# Fitting an antibody to a hydrophobic helical surface

The site on this PPOX class F420-dependent oxidoreductase from Chloroflexota is largely nonpolar. A helical stretch presents methionine, leucine, isoleucine and aromatic side chains, with a threonine near one end and an arginine near the other, and strands and loops extend the surface. The chemical problem for an antibody Fv is to cover this uneven patch without stranding its polar groups.

Target sequence: MTLKQFEKQQYLNIETFRKNGQGVKTPVWFVQDGETLHVWTQAGSGKAKRIRNNSKVRVTPSTASGEPTGEWLDAQASTDESPASIKHVETLMKRKYKTMFYIFGMLGRLRGGAKYTDIKIKL

Starting Fv: VH: QVQLVESGGGVVRPGRSLRLSCAASGFTIREYTMNWVRQAPGKGLEWVAYIFLDPDNKYYRDSVKGRFTISRDDSKNTLYLQMNSLRTEDTAVYYCARNYIYEEKKNYYVAGMDVWGLGTTVTVSS VL: DIVMTQSPLSLSVTPGEPASISCRSSQSLLILGGFEVLDWYLQKPGHSPQLLIYLASNRFSGVPDRFSGSGSGTEYTLKISRVEAEDVGVYYCMQMLEIPFTFGQGTKLEIK

Predicted complex (target, then binder):
Amino acid sequence: MTLKQFEKQQYLNIETFRKNGQGVKTPVWFVQDGETLHVWTQAGSGKAKRIRNNSKVRVTPSTASGEPTGEWLDAQASTDESPASIKHVETLMKRKYKTMFYIFGMLGRLRGGAKYTDIKIKL
Amino acid sequence: QVQLVESGGGVVRPGRSLRLSCAASGFTIREYTMNWVRQAPGKGLEWVAYIFLDPDNKYYRDSVKGRFTISRDDSKNTLYLQMNSLRTEDTAVYYCARNYIYEEKKNYYVAGMDVWGLGTTVTVSS
Amino acid sequence: DIVMTQSPLSLSVTPGEPASISCRSSQSLLILGGFEVLDWYLQKPGHSPQLLIYLASNRFSGVPDRFSGSGSGTEYTLKISRVEAEDVGVYYCMQMLEIPFTFGQGTKLEIK
Repeated sequence: MTLKQFEKQQYLNIETFRKNGQGVKTPVWFVQDGETLHVWTQAGSGKAKRIRNNSKVRVTPSTASGEPTGEWLDAQASTDESPASIKHVETLMKRKYKTMFYIFGMLGRLRGGAKYTDIKIKL
Repeated sequence: QVQLVESGGGVVRPGRSLRLSCAASGFTIREYTMNWVRQAPGKGLEWVAYIFLDPDNKYYRDSVKGRFTISRDDSKNTLYLQMNSLRTEDTAVYYCARNYIYEEKKNYYVAGMDVWGLGTTVTVSS
Repeated sequence: DIVMTQSPLSLSVTPGEPASISCRSSQSLLILGGFEVLDWYLQKPGHSPQLLIYLASNRFSGVPDRFSGSGSGTEYTLKISRVEAEDVGVYYCMQMLEIPFTFGQGTKLEIK
């Protein structure tokens, strides 16, 4: 039931929390794989750092600008920087976002050599 | 200083082939996504083909798919367009163009085409 | 395919007066991160195109500040605050969000 609101949705807004409890809301690309929502992002990003310190997050489907299109739900998130996890999420992202992923997603990985992480989200 | 120069245009009959070259100077094409854009006489601009940093990622407008091949030789700093089975509607000035790569907070975006060649003319007529 | 529709298709302007060119897309050009993937070009007579505005509102290096871009979603505008003689040519909007990449029809700007 709760996962159903993410079906056929283009974007996710994820709220991650600073040490002082302040929430930071970030629209992201995501893909659903079974019971898990995946986000692909730079390992050094603010959202990845916040999740490593505090696994509690909130999520909702959203517009590209971050406006919620569903209900905010509590969830647990973890990072996985293993090559297998990164390859898996990249495969899913290529399938969902097609040429947009190559043009806008992969540039940073290919050009800059930045390290990436899978973010696994369980409701 | 930064420059793109096309060559290889000419007058050919329908069904023939031409190979266009685009030589870059003042920068290395290895770091950029590249395009071919054409303009038929008296008409507007029409995007033809795009090649990514990974040269296996190539995209074409439908009307040239299967007939044209974009490629890059980063060691020669040169972009190519192999044009097979040419038709009269392929008659145009062909430009090569480099994408501007916009960086913000370690995110990269393909923004417009900031460097254009002078163009090379392809005329397909019987 | 994303259709780009420009208005007007031609424009005759007295030097020193403002000009405004509209571009409408058949679908949203917004990407994640808040950018609109729309660019503006000028093709001066006898020349190859040159980039004016990238990502809807960013002035490319060396472009005079009398040029500005705005808009969001499906509606975009290029404005020239004071038209000068060297601004003559054909203006194109272009989207690079989705293959095939597409231009508008062009807007020919002339001096009265």

All structures are computed, and every verdict on binding is a prediction from a modeled interface, not a measurement. Numbering runs sequentially along each chain, without an antibody scheme. Binder residues carry VH or VL, and unprefixed residues are the target's. Each round edits the baseline, meaning the best design so far.

## Round 1: VH Lys106Thr + VL Ile31Trp

In the starting model, VH Lys106 makes a backbone hydrogen bond to Gln42, and VL Ile31 rests on Phe104. The pair is computed to be unfavorable and is dropped. No reliable pose emerges, so contacts cannot show which edit is responsible.

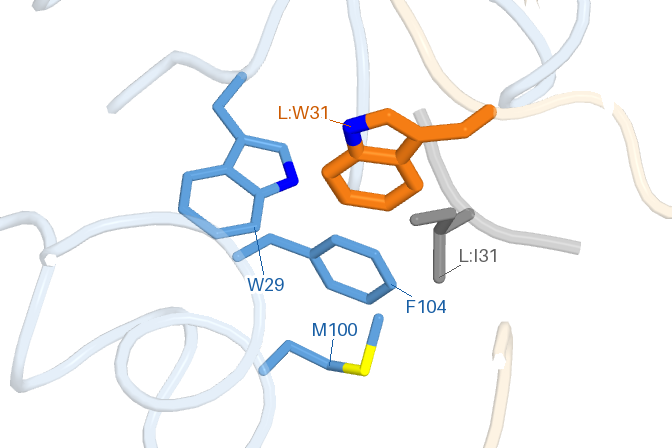
VL Ile31Trp near Trp29, Met100 and Phe104, with the old side chain gray, the new one orange and target residues blue. Throughout, dashed lines are the polar contacts of just the one model drawn; only those that persist from model to model count as bonds in the text.

## Round 2: VL Leu32Met

VL Leu32, in CDR-L1, lies against Tyr11, Pro27, Val28 and Trp29. Methionine comes out behind in the prediction, and the baseline stays. The binder's placement is uncertain, though a longer, more flexible side chain may suit this mostly strand-built patch less well.

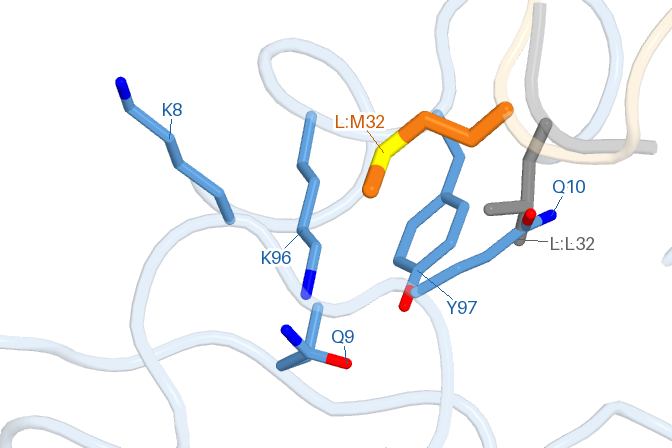
VL Leu32Met, with the old binder laid onto the new pose, near Lys8, Gln9, Gln10, Lys96 and Tyr97.

## Round 3: VH Val110Ala + VL Leu32Pro

VH Val110, in CDR-H3, touches Ile103, while VL Leu32 covers the Tyr11 patch. This variant is a better predicted binder and becomes the baseline.

VH Ala110 forms a backbone-to-backbone hydrogen bond with Ile103, and VL Pro32 keeps the leucine's partners while adding Ala64. Elsewhere, VH Asn57 gains a hydrogen bond to Tyr102, VL Leu55 meets Phe104 and VL Leu97 meets Met100. Alanine may let the backbone approach and proline may steady its loop, but their contributions are not separated.

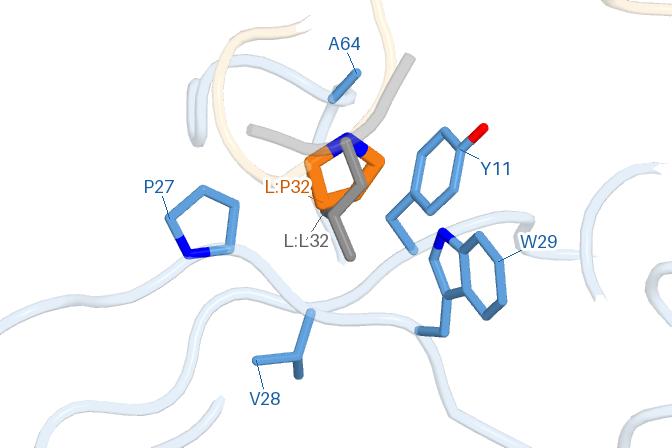
VL Leu32Pro with Tyr11, Pro27, Val28, Trp29 and Ala64.

## Round 4: VH Asn107Thr + VL Ile31Leu + VL Met96Val

VH Asn107 hydrogen-bonds to Gln42, VL Ile31 contacts Met100 and Phe104, and VL Met96 grazes Ile103. The prediction puts the trio behind, and it is discarded. The new residues keep similar contacts, but VH Ala110 loses its bond to Ile103 and VH Tyr108 leaves Gly112. Conservative swaps seem able to disturb the seating of CDR-H3.

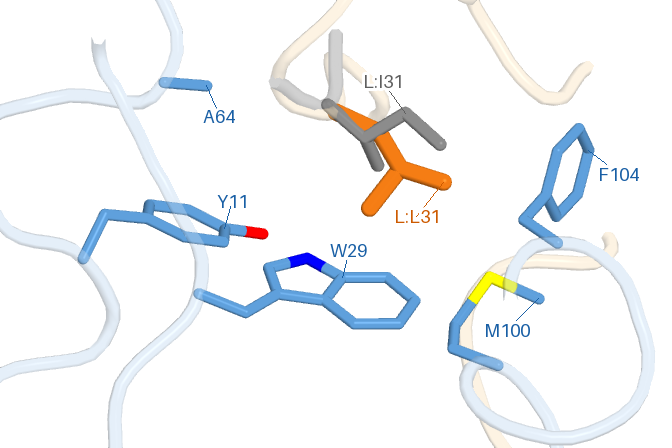
VL Ile31Leu among Tyr11, Trp29, Ala64, Met100 and Phe104.

## Round 5: VL Ile99Val

VL Ile99, in CDR-L3, sits against Thr99. Shortening it is computed to be favorable, so the edit is carried forward. Valine still reaches Thr99, and VH Phe52 picks up contact with Met106. The smaller branched side chain may let the helix settle better across both chains.

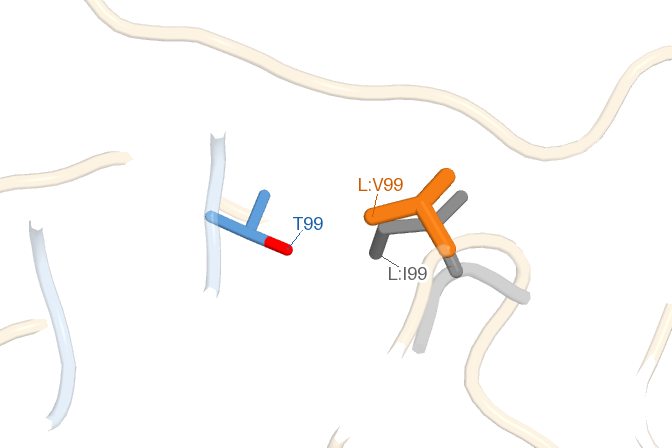
VL Ile99Val beside target Thr99.

## Round 6: VL Leu97Val

VL Leu97, also in CDR-L3, leans on Met100. The edit gives a poorer predicted binder, and leucine stays. Valine touches Met100 too, so the contacts leave the difference unexplained.

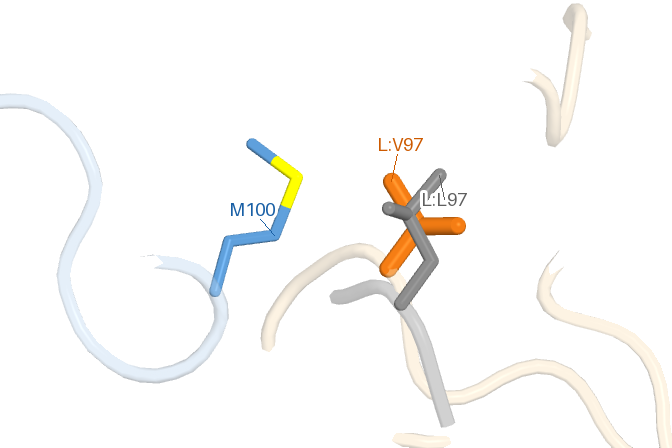
VL Leu97Val beside Met100.

## Round 7: VH Tyr50Ala + VH Leu53Ala + VL Leu55Val

In CDR-H2, VH Tyr50 meets Ile103 and VH Leu53 meets Leu107 and Leu110. VL Leu55 brushes Phe104. Together the edits come out behind in the prediction and are set aside.

VH Ala50 and VL Val55 make no lasting contact, and VH Ala53 only skims Leu110. VH Phe52 trades Met106, Leu107 and Leu110 for Thr99 and Ile103, suggesting that the ring shifts along the helix when surrounding bulk is removed.

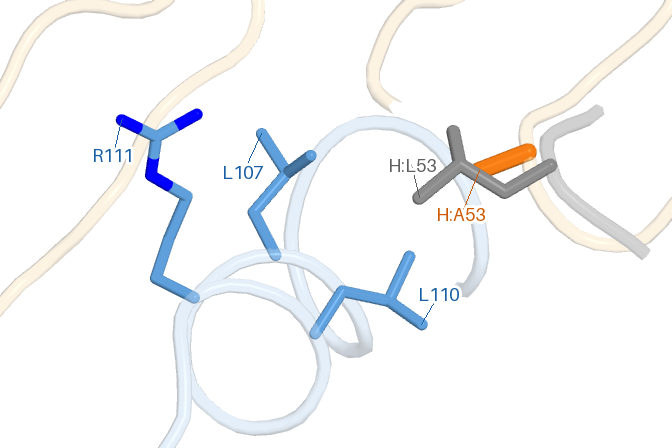
VH Leu53Ala with Leu107, Leu110 and Arg111.

## Round 8: VH Tyr50Val + VH Tyr59Arg

VH Tyr50 and VH Tyr59 cover Ile103 and Thr99, respectively. Replacing both is computed to be strongly unfavorable, and the baseline holds. The model finds no dependable pose. Lost aromatic surface and a new charge near nonpolar residues are both plausible causes.

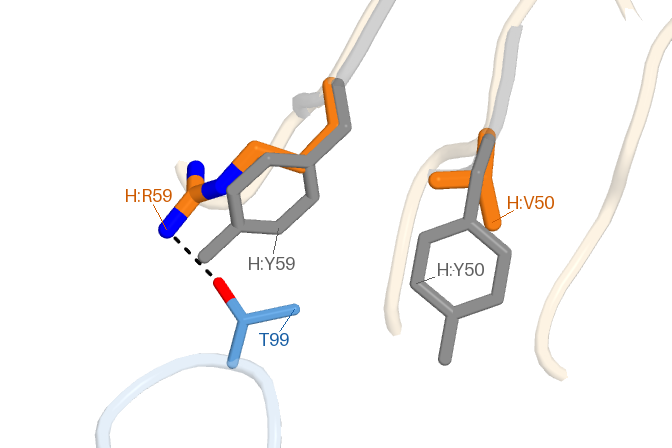
VH Tyr50Val + VH Tyr59Arg near Thr99, with the old binder laid onto the new pose.

## Round 9: VH Ile29Val + VH Asn57Val + VH Lys105Asn

VH Asn57 lies against Tyr102 and hydrogen-bonds to it, while VH Ile29 and VH Lys105 have no regular target partner. Predicted binding is about level, so nothing is adopted. VH Val57 retains the packing without the hydrogen bond, and the other edited positions remain out of contact. The salt bridge from VH Glu31 to Arg111 also disappears, so these polar links may be dispensable, or their loss offset.

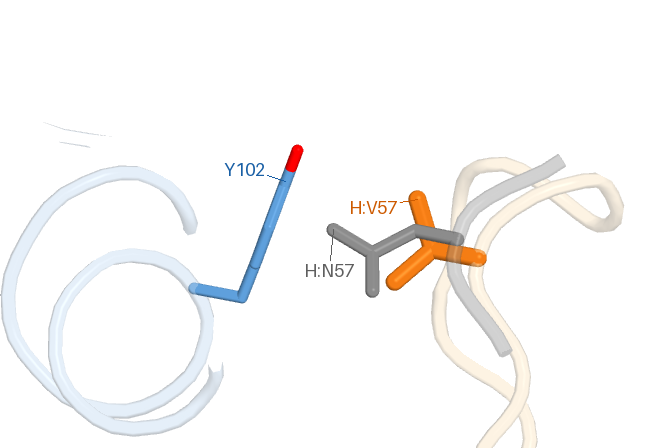
VH Asn57Val beside Tyr102.

## Round 10: VH Thr33Val + VH Asn57Val + VH Lys105Asn

VH Thr33, in CDR-H1, lacks a stable target contact, as does VH Lys105, while VH Asn57 engages Tyr102. This combination comes out ahead in the prediction, and all three edits enter the baseline.

VH Val33 lightly touches Ile103, VH Val57 rests on Tyr102 and VH Asn105 grazes Gln42. VH Tyr50 takes over Thr99 from VH Tyr59 and adds a hydrogen bond, while the VH Glu31 salt bridge again goes. A nonpolar group near Ile103 may help, but the difference from round 9 also includes keeping VH Ile29.

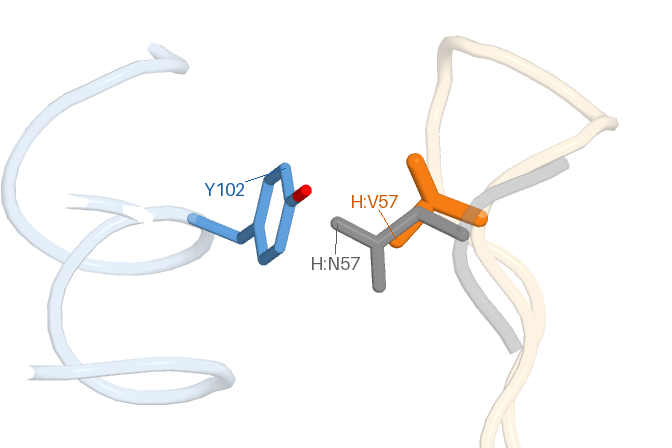
VH Asn57Val with Tyr102.

## Round 11: VH Tyr32Asp + VH Leu53Ala

VH Tyr32 just reaches Arg111, and VH Leu53 spans Leu107, Leu110 and Arg111. The pair is computed to be roughly neutral and is not kept. VH Asp32 forms a salt bridge with Arg111, but VH Ala53 only brushes the two leucines and VH Tyr108 loses Gly112. Charge pairing may be compensating for thinner packing.

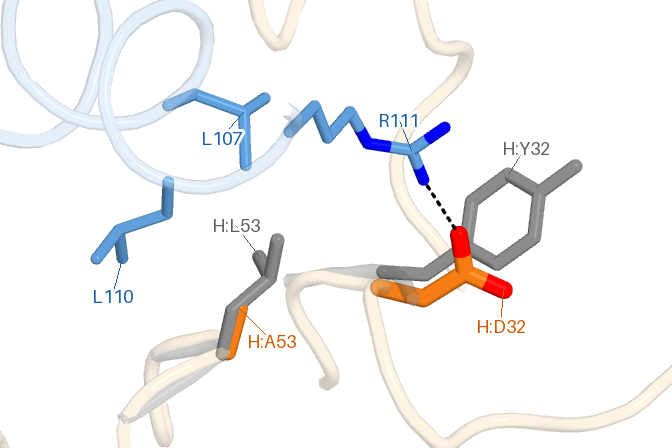
VH Tyr32Asp + VH Leu53Ala near Leu107, Leu110 and Arg111.

## Round 12: VH Phe52Leu + VL Leu30Pro

VH Phe52 lies across Tyr102, Met106, Leu107 and Leu110, and VL Leu30 covers Ala64 and Ser65. The result is a far poorer predicted binder, leaving the baseline in place.

VH Leu52 keeps only Tyr102, VL Pro30 makes glancing contact with Tyr11 and Ala64, and VH Tyr108 loses Gly112. Leucine probably cannot match the ring's reach along the helix, although the proline may share the blame.

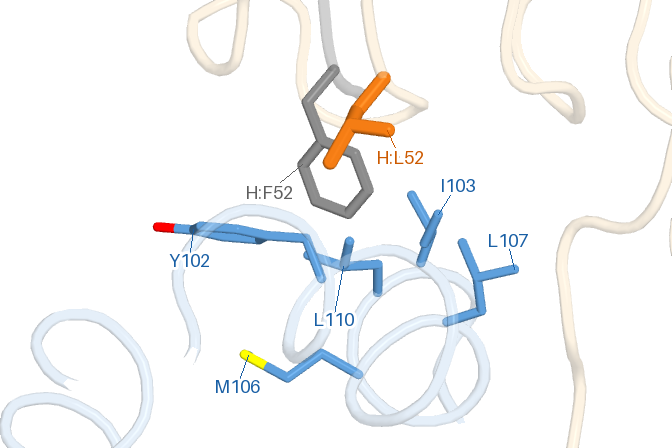
VH Phe52Leu with Tyr102, Ile103, Met106, Leu107 and Leu110.

## Round 13: VL Pro32Glu

VL Pro32 nestles against Tyr11, Pro27, Val28, Trp29 and Ala64. Glutamate falls far behind in the prediction and is rejected. The binder adopts a different pose, with VL Glu32 touching and hydrogen-bonding to Tyr102. The original patch probably cannot repay the cost of stripping water from a carboxylate.

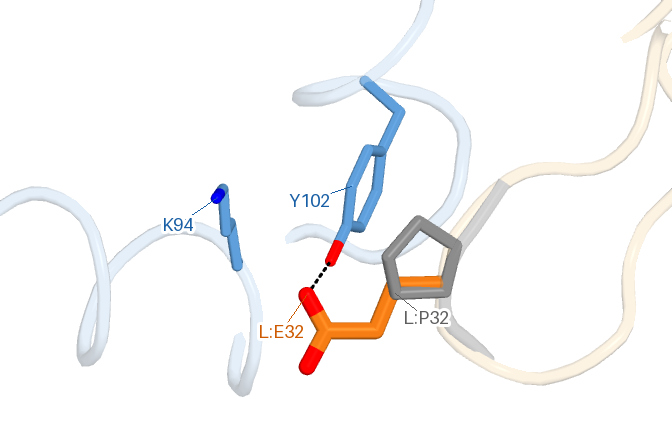
VL Pro32Glu near Lys94 and Tyr102, with the old binder laid onto the new pose.

## Round 14: VL Pro32Leu + VL Val99Ile

VL Pro32 occupies the Tyr11 patch, and VL Val99 contacts Thr99. Restoring both starting residues is computed to be unfavorable, so the baseline stands. VL Leu32 misses Ala64, while VL Ile99 keeps Thr99. That threonine gains VH Tyr59 but loses VL Phe101. As in rounds 3 and 5, the more compact residues appear to fit better.

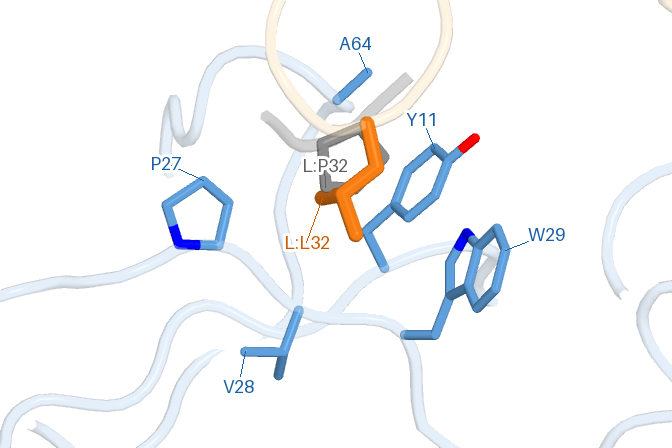
VL Pro32Leu with Tyr11, Pro27, Val28, Trp29 and Ala64.

## Round 15: VH Tyr108Asp + VL Pro32Leu + VL Leu97Phe

VH Tyr108 covers Leu107, Gly108, Arg111 and Gly112. VL Pro32 sits on the Tyr11 patch and VL Leu97 on Met100. In the prediction this set comes out far behind, and it is dropped.

Both new VL residues retain the old partners. VH Asp108 loses Gly112, though it and VH Glu103 gain salt bridges to Arg111. Meanwhile Arg111 loses VH Leu53 and a backbone hydrogen bond with VH Glu31, and VH Phe52 leaves Met106. The added charge pairs apparently fail to offset the disruption, which cannot be assigned to one edit.

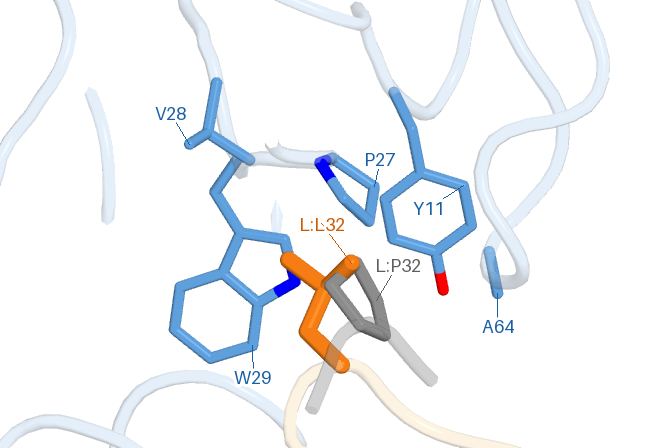
VL Pro32Leu against Tyr11, Pro27, Val28, Trp29 and Ala64.

## Round 16: VH Ile29Val + VL Pro32Leu

VH Ile29 has no persistent target contact, whereas VL Pro32 touches the Tyr11 patch, including Ala64. The variant is a poorer predicted binder and is not retained. The contacts are unchanged and offer no explanation. Proline's backbone restraint could matter, as could internal packing around VH Ile29.

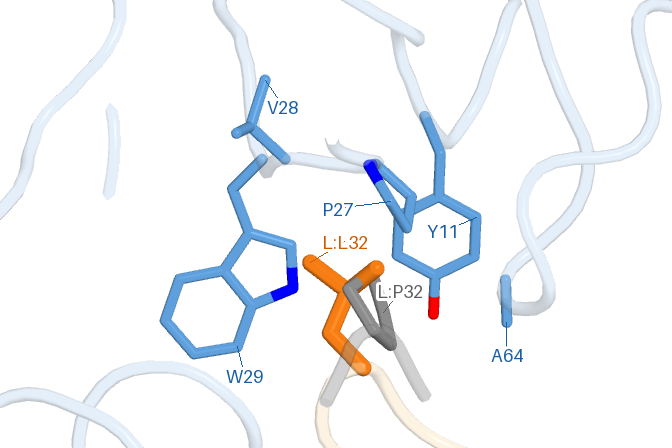
VL Pro32Leu near Tyr11, Pro27, Val28, Trp29 and Ala64.

## Round 17: VH Lys106Gln + VH Asn107Ser + VH Tyr109Leu

In CDR-H3, VH Lys106 grazes Gln42, VH Asn107 hydrogen-bonds to it, and VH Tyr109 rests on Phe104. The prediction is essentially a tie, and the baseline remains. VH Gln106 skims Gln42 and Ala114, VH Ser107 keeps only a light touch on Gln42, and VH Leu109 still covers Phe104. This suggests that the hydrogen bond contributes little here.

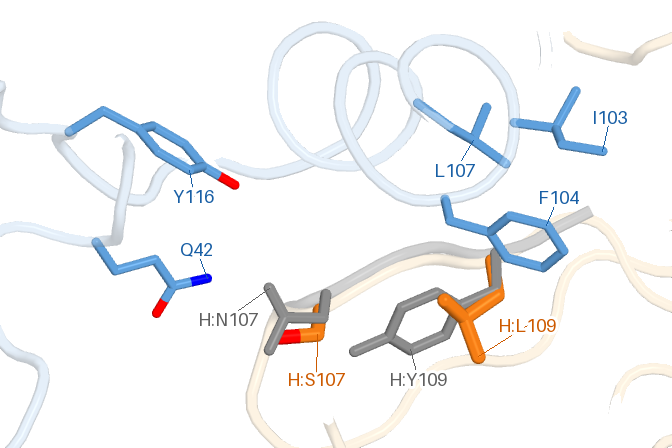
VH Asn107Ser + VH Tyr109Leu with Gln42, Ile103, Phe104, Leu107 and Tyr116.

## The resulting design

The best design is the baseline from round 10, carrying VH Thr33Val + Asn57Val + Lys105Asn + Val110Ala and VL Leu32Pro + Ile99Val. It is a far better predicted binder than the start, and its interface is modeled with confidence.

Final Fv: VH: QVQLVESGGGVVRPGRSLRLSCAASGFTIREYVMNWVRQAPGKGLEWVAYIFLDPDVKYYRDSVKGRFTISRDDSKNTLYLQMNSLRTEDTAVYYCARNYIYEENKNYYAAGMDVWGLGTTVTVSS VL: DIVMTQSPLSLSVTPGEPASISCRSSQSLLIPGGFEVLDWYLQKPGHSPQLLIYLASNRFSGVPDRFSGSGSGTEYTLKISRVEAEDVGVYYCMQMLEVPFTFGQGTKLEIK

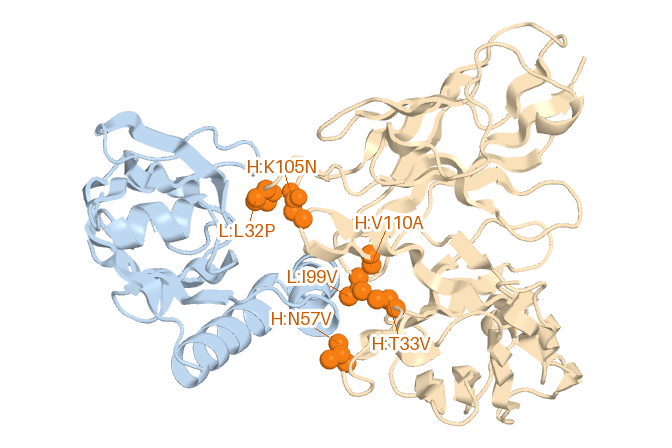
The final complex, with the target pale blue, the binder pale orange and side chains that differ from the start as orange spheres.

## What this target wants

The predictions favor broad nonpolar coverage of the helix. Large side chains carry it: VH Phe52 from Tyr102 to Leu110, VH Leu53 and VH Tyr108 around Leu107 and Arg111, and VH Tyr50 at Thr99. Aliphatic VL Ile31 and VL Leu97 cover the area around Met100 and Phe104, with leucine preferred over valine at VL 97.

Elsewhere they favor compact residues: proline at VL 32 against the strands, valine at VL 99 against Thr99, and alanine at VH 110 and valine at VH 33 near Ile103. Of these, only the valine at VL 99 enters as a lone edit. The region around Gln42 appears more tolerant.

The predictions argue against glutamate or methionine at VL 32, and against edit sets that remove the aromatic rings at VH 50, 52 or 108. Trading packing for salt bridges to Arg111 at best breaks even in the models, so close nonpolar fit should come first.